Client: The target is a UspA domain-containing protein: MKTLVLATDGSNYSDAAARCIADKTLFGSDVTVHVVHCMPDLSGDIKSLVGKAEVDAWYAEESTGAMASVCAILGAAGVPFERHALVGFPPERIVHHAQSAGAAAIVMGSHGRGVFVEALMGSVAGRVLAHAECPVVLVKAPKA

The starting minibinder is: DLYAQFMRDFNALQAKLAKEQKQPIADGGSKGEIEQGKKDILDAFRDSIRKYLAEEVAMLDAGINPDA

Modelled complex:
Amino acid sequence: MKTLVLATDGSNYSDAAARCIADKTLFGSDVTVHVVHCMPDLSGDIKSLVGKAEVDAWYAEESTGAMASVCAILGAAGVPFERHALVGFPPERIVHHAQSAGAAAIVMGSHGRGVFVEALMGSVAGRVLAHAECPVVLVKAPKA
Amino acid sequence: DLYAQFMRDFNALQAKLAKEQKQPIADGGSKGEIEQGKKDILDAFRDSIRKYLAEEVAMLDAGINPDA
């Protein structure tokens, strides 16, 4: 059983990455997926003002919403997955999670138009590609 | 760089809301007023994040580099 990290921001680009895993053509069926989403950290002043419990619940709520579509795609295909809601700088947190989980690859969505340059990758995807210690698979979204 | 601009705007929003909202919440309004103030703060952050994601998608769809 290989562990794949699927990084999502809730966009149709991350949905395309989920569908690539779900069709089993590239990765097969002997996989489990860590679905990861990363929220920016809130300042200590905001946490004090709002309250830790309320901030923690908000993080969980926002990440659950962002992961919902990819989890639905994986679930419909019978692909085992776990949700991982991260907080911090997304490229750093995603790469760290993949290393800690022993992931065989990080799978992410990418814009499919004319991507011969890093200029057409999403900001997080480009930074993950630069720093990851395992393979990074960028899945192009199909043309409409 | 769109992400760098988003983080600057997000951090500026945090500082602004911490300053502006301390007084109403600290003044001990009704339980409903306190909870609404906290919700408004968190909603503003959600809106900031959603705006950034929408801008990134729009730039990528137009073939514009968000990192430029």

Consultant: Every structure and binding outcome here is a prediction from a modeled interface, not a measurement.

Client: Is the candidate with Phe45→Leu in the binder's second helix predicted to be a stronger binder?

Consultant: Yes, stronger in the model, so it becomes the reference for comparison and further changes. Phe45 rests against target Leu42, Ile46 and Trp58; leucine gives up only Ile46. Elsewhere, binder Arg50 gains a salt bridge to target Glu62, while binder Ile49 leaves target Met39. The smaller hydrophobic side chain may let the helix settle better.

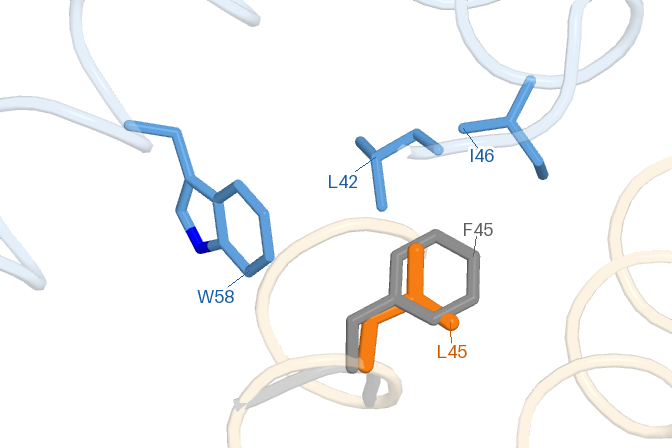
Phe45→Leu, with the old side chain gray, the new one orange, and target Leu42, Ile46 and Trp58 blue. Each close-up shows one of several predicted models, with close polar atoms joined by dashes; the description keeps to bonds found in a majority of the models.

Client: True or false: Phe10→Arg, in the first helix, would cost some predicted binding.

Consultant: True, much of the predicted binding is lost. Phe10 covers target Pro40 and Leu42. Arginine keeps Pro40 and hydrogen-bonds to the target backbone at Pro40 and Asp41, but loses Leu42. Those bonds probably cannot repay placing a charge on a nonpolar patch.

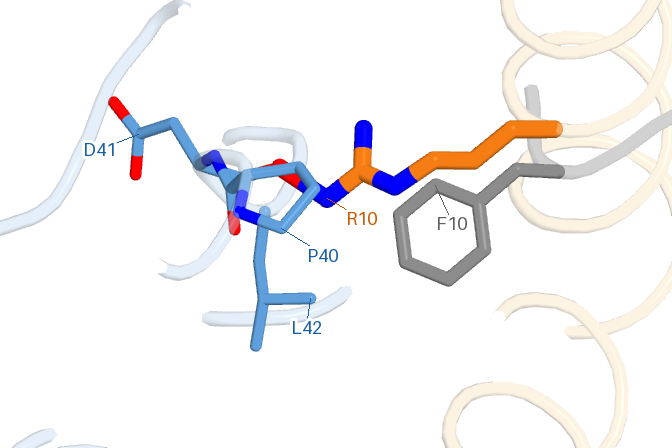
Phe10→Arg beside target Pro40, Asp41 and Leu42.

Client: I'd welcome your opinion on whether Asp1→Lys pushes the expected affinity up or down.

Consultant: Neither direction, the predictions suggest. The binder's N-terminal residue loses its salt bridge to target Arg127, and lysine finds no lasting partner. That bridge seems to contribute little, and the reference stands.

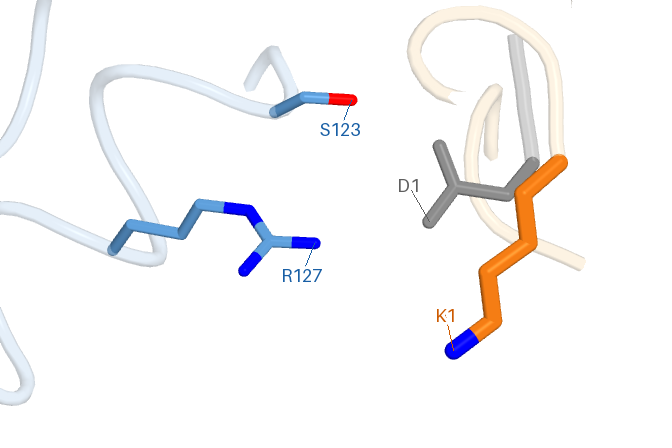
Asp1→Lys with target Ser123 and Arg127.

Client: Does Phe10→Leu make the modeled association less stable?

Consultant: No, modeled stability is about the same, and the reference keeps phenylalanine. Leucine holds target Pro40 and loses target Leu42, as arginine does. That points to arginine's charge, more than the missing contact, as its problem.

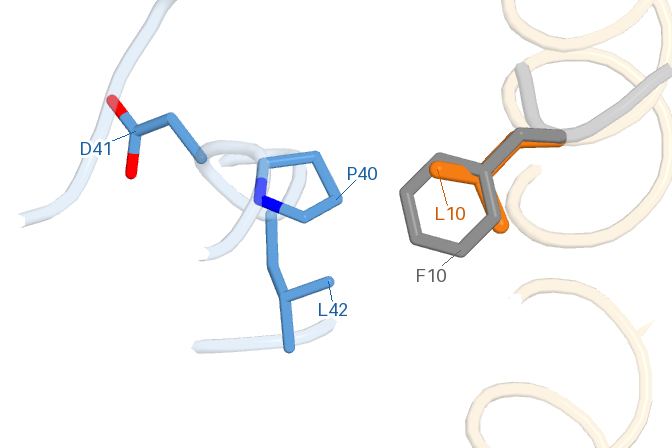
Phe10→Leu beside target Pro40, Asp41 and Leu42.

Client: Is predicted binding diminished by Leu42→Gly in the binder's second helix?

Consultant: Yes, greatly diminished in the model. This leucine nestles against target Val50 and Trp58, with a backbone hydrogen bond to the latter. Glycine only grazes Trp58, and binder Lys38 loses its salt bridge to target Glu54. Glycine probably leaves a cavity and may loosen the helix.

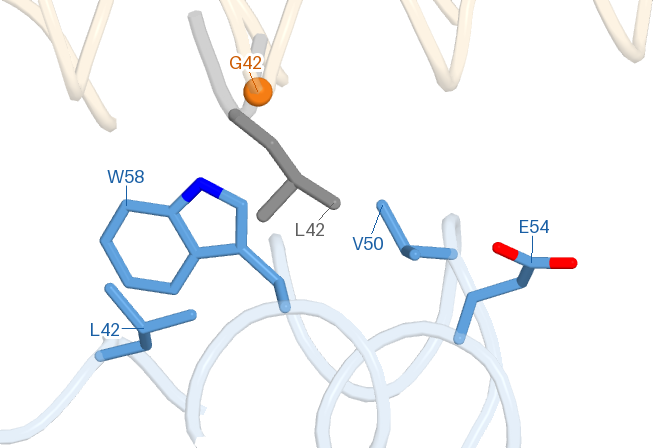
Binder Leu42→Gly among target Leu42, Val50, Glu54 and Trp58.

Client: Is the Arg46→Phe candidate expected to bind more strongly?

Consultant: No, it's predicted to be far weaker. From the second helix, Arg46 lies against target Trp58 and forms a salt bridge with target Glu62. Phenylalanine cannot supply that charge, but this candidate has no reliable placement on the target, so its contacts are unknown.

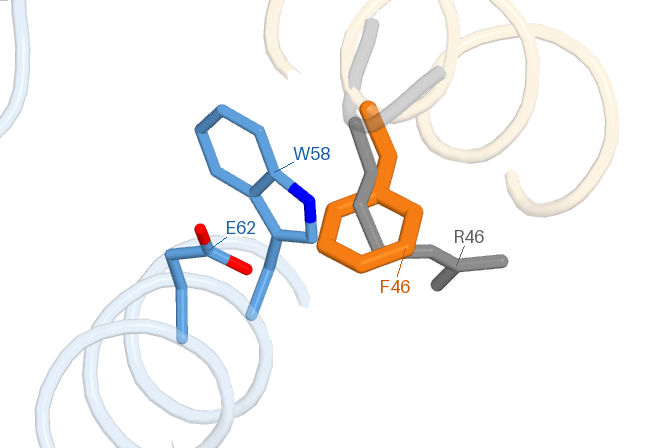
Arg46→Phe with target Trp58 and Glu62.

Client: True or false: Asn65→Leu, in the binder's C-terminal loop, would sacrifice some computed binding.

Consultant: True, computed binding falls. Asparagine just brushes target Glu118 and Leu120, and leucine makes no steady contact. Binder Leu60 also loses target Leu120, but that happens harmlessly in other candidates, so the contacts don't explain the drop.

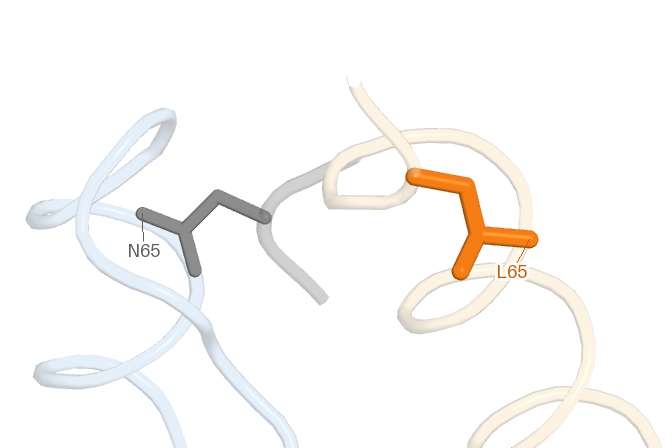
Asn65→Leu, with the old binder laid onto the new pose and no target residue near enough to draw.

Client: Which way does Arg46→Glu push the predicted affinity?

Consultant: Down, in the model. Glutamate still touches target Glu62, but like charges replace the salt bridge, and the contact with target Trp58 goes. Repulsion is a likely cause, though phenylalanine's larger penalty suggests shape matters here too.

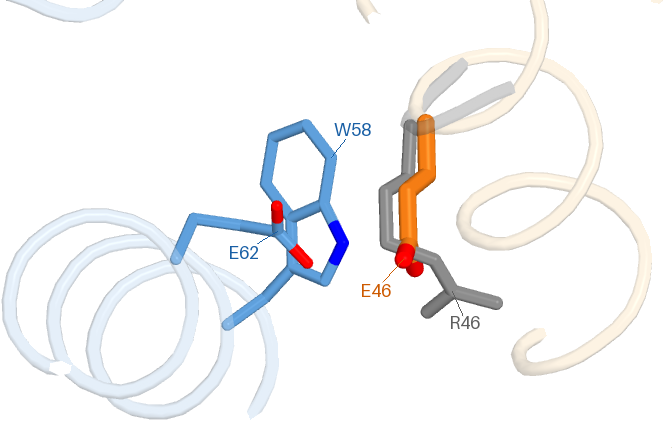
Arg46→Glu with target Trp58 and Glu62.

Client: Does Asn65→Asp destabilize the predicted complex?

Consultant: No, predicted stability is about the same, and the reference stays. Aspartate skims target Leu120 much as asparagine does. Given the leucine result, this loop position may prefer a small polar residue.

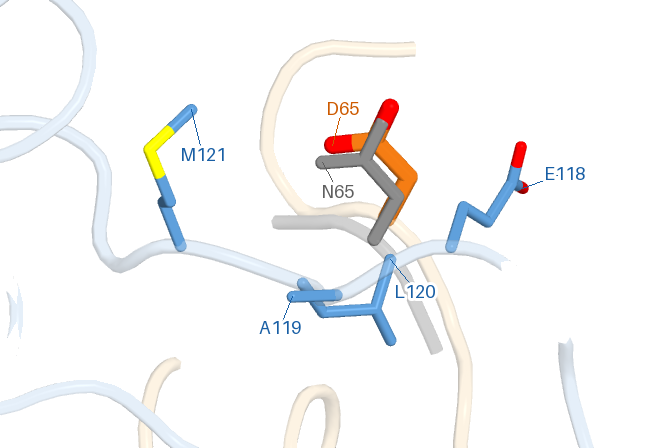
Asn65→Asp near target Glu118, Ala119, Leu120 and Met121.

Client: Is modeled binding diminished with Ile49→Lys and Glu56→Asp together, both in the second helix?

Consultant: Yes, modeled binding drops sharply, and the binder shifts. Its residue 49 trades target Pro40 for Met39. Glu56 hydrogen-bonds to the backbone of target Ser123 while sitting near the like-charged target Asp9; the shorter aspartate engages neither. Binder Arg50 also loses its salt bridge. Either change could be responsible.

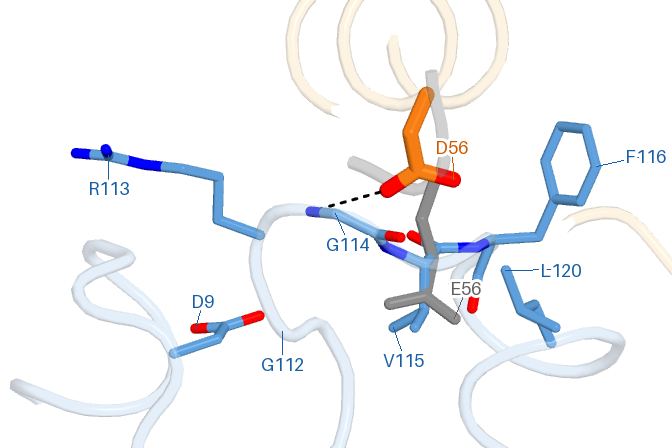
Glu56→Asp with target residues including Asp9, Arg113 and Leu120.

Client: Is the Asp61→His candidate a stronger binder in the predictions?

Consultant: No, it's predicted to be much weaker. Asp61, late in the second helix, hydrogen-bonds to target Tyr13. Histidine has no stable partner, the binder moves, and its Leu60 loses target Tyr13 and Leu120. The aspartate may pin this end of the helix.

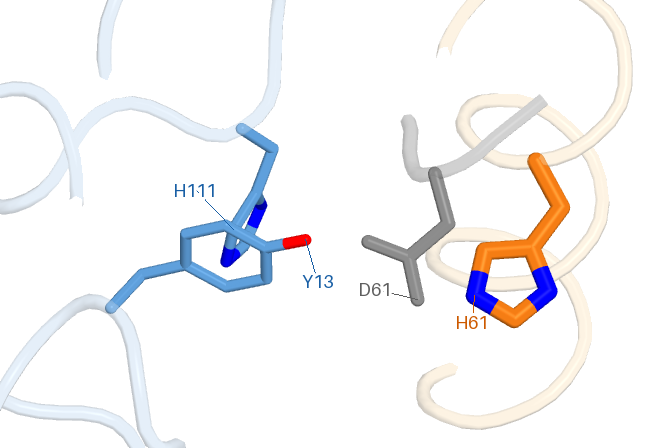
Asp61→His with target Tyr13 and His111.

Client: True or false: the neighboring change Leu60→Glu would cost predicted binding.

Consultant: True, predicted binding is lost. Leucine touches target Tyr13, His111 and Leu120, whereas glutamate retains only His111. A carboxylate presumably suits this largely aromatic and aliphatic surface poorly.

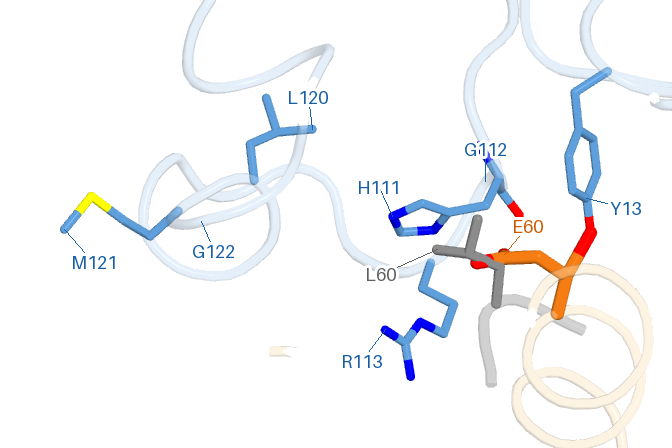
Leu60→Glu with target residues including Tyr13, His111 and Leu120.

Client: What about Lys38→Val with Arg46→Tyr: does expected affinity go up or down?

Consultant: Far down, by prediction, with no trustworthy bound arrangement. In the reference, Lys38 on the second helix leans on target Val50, hydrogen-bonds to its backbone and pairs with target Glu54, while Arg46 pairs with target Glu62. Neither replacement can form a salt bridge, but their effects can't be separated.

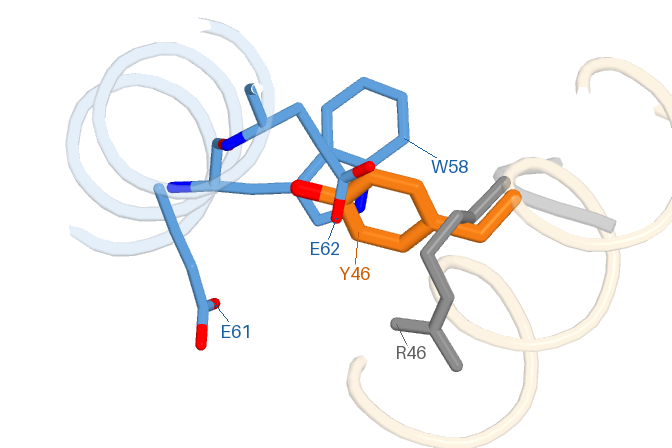
Arg46→Tyr, laid onto the reference pose, with target Trp58, Glu61 and Glu62.

Client: Does Glu56→Lys make the computed association less stable?

Consultant: No, the computed association becomes more stable, and this candidate is the new reference. Lysine gives up the hydrogen bond to target Ser123 but forms a salt bridge with target Asp9. Turning repulsion into attraction probably explains the gain. Binder Asp61 also adds a backbone hydrogen bond to target Tyr13, while binder Asp1 loses its salt bridge.

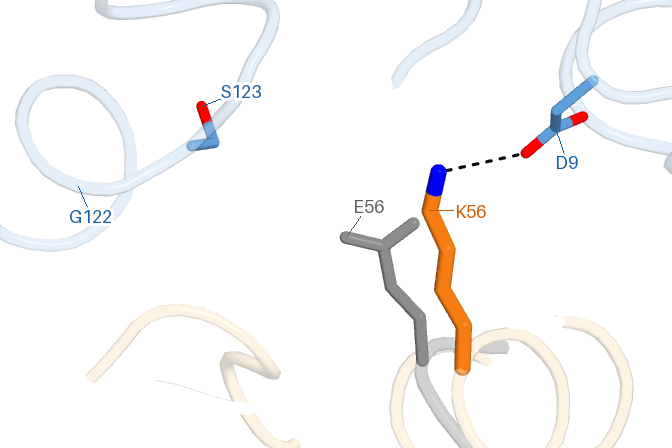
Glu56→Lys with target Asp9, Gly122 and Ser123.

Client: Is predicted binding diminished when the binder carries Leu42→Ile and Ile49→Glu?

Consultant: Yes, severely diminished in the model. Isoleucine at 42 still meets target Val50 and Trp58, though without the backbone hydrogen bond. Glutamate at 49 keeps target Met39, loses Pro40 and Trp58, and approaches the negative Glu62. That charge looks unfavorable, but neither change appears alone.

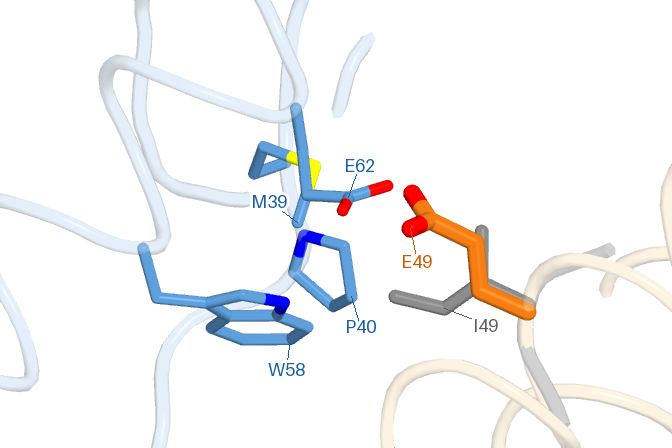
Ile49→Glu among target Met39, Pro40, Trp58 and Glu62.

Client: Is Leu42→Gln expected to make a stronger binder?

Consultant: No, a far weaker one is predicted, and its position on the target is uncertain. Leucine's partners, target Val50 and Trp58, are hydrophobic. Together with glycine, the polar glutamine suggests this site needs nonpolar bulk.

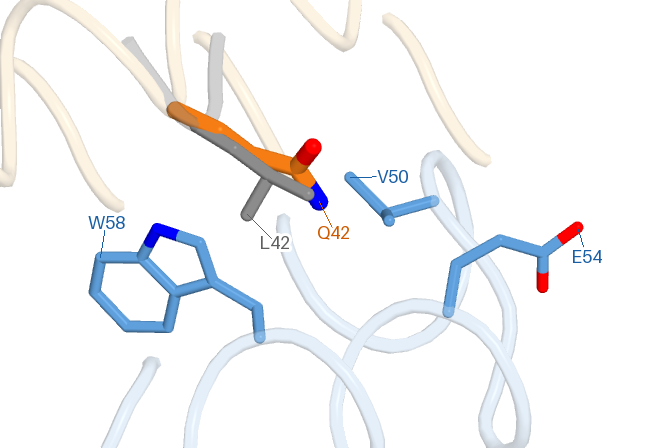
Binder Leu42→Gln, laid onto the reference pose, with target Val50, Glu54 and Trp58.

Client: True or false: Ala18→Val, in the first helix, would cost some modeled binding.

Consultant: False; modeled binding is retained at about the same level. Alanine hardly reaches target Asp45, Ile46 and Leu49, while valine sits against them. The added contact brings no clear benefit, so the reference keeps alanine.

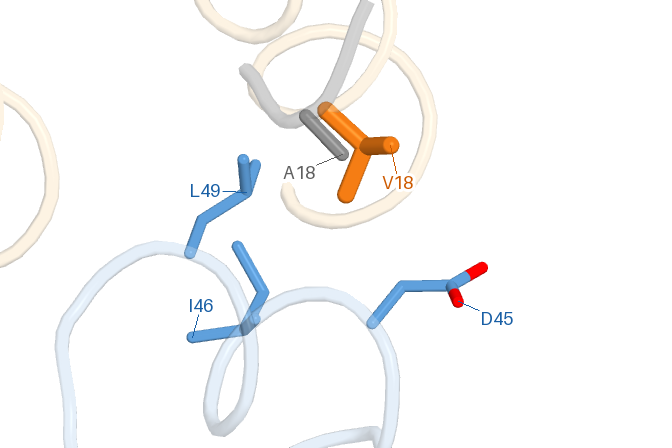
Ala18→Val beside target Asp45, Ile46 and Leu49.

Client: In your opinion, do Asp1→Ser and Pro24→Leu together push predicted affinity up or down?

Consultant: Up, in the predictions, and both enter the reference. Asp1 only grazes target Gly122 and Arg127; serine has no persistent contact, nor does either residue at binder position 24. Binder Gln21 now touches target Leu49 and binder Lys22 pairs with target Asp45, while binder Lys38 loses its hydrogen bond and salt bridge. Replacing proline may steady the first helix, but the contacts don't establish which change helps.

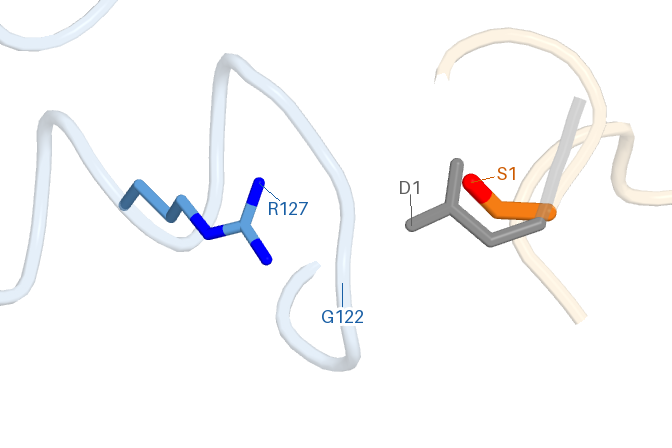
Asp1→Ser with target Gly122 and Arg127.

Client: Which candidate ranks best overall?

Consultant: The one combining Asp1→Ser, Pro24→Leu, Phe45→Leu and Glu56→Lys. It has a confidently modeled interface and is predicted to bind far better than the start. Its sequence is: SLYAQFMRDFNALQAKLAKEQKQLIADGGSKGEIEQGKKDILDALRDSIRKYLAEKVAMLDAGINPDA

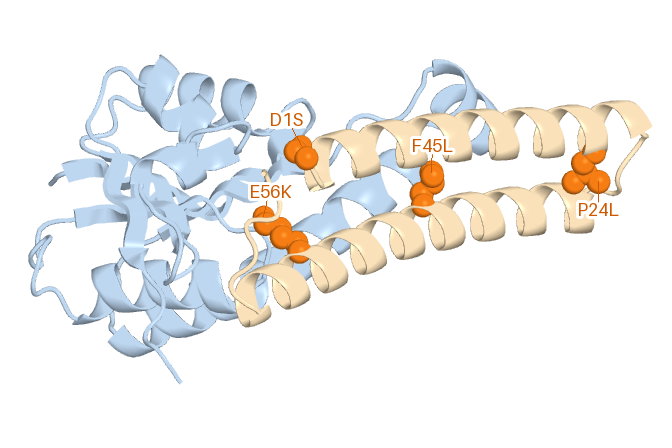
The final complex, with the target pale blue, the binder pale orange and side chains that differ from the start as orange spheres.

Client: What does this target want from a binder?

Consultant: The predictions favor a hydrophobic center: phenylalanine or leucine at binder position 10 over target Pro40, leucine at 42 against target Val50 and Trp58, and leucine rather than phenylalanine at 45. Binder Ile49 probably belongs there too, though its evidence comes from paired changes.

Around that center, they favor positive charges facing the target's acids, with binder Arg46 at Glu62 and binder Lys56 at Asp9. Near target Tyr13, they favor the binder's nonpolar Leu60 and hydrogen-bonding Asp61. Binder positions 1 and 18 look tolerant, while 65 does better with asparagine or aspartate than with leucine.

They argue against charge at binder positions 10 and 60, glycine or glutamine at 42, an acidic or aromatic residue at 46, and histidine at 61. Matching the target's local chemistry appears to matter more than simply adding contacts.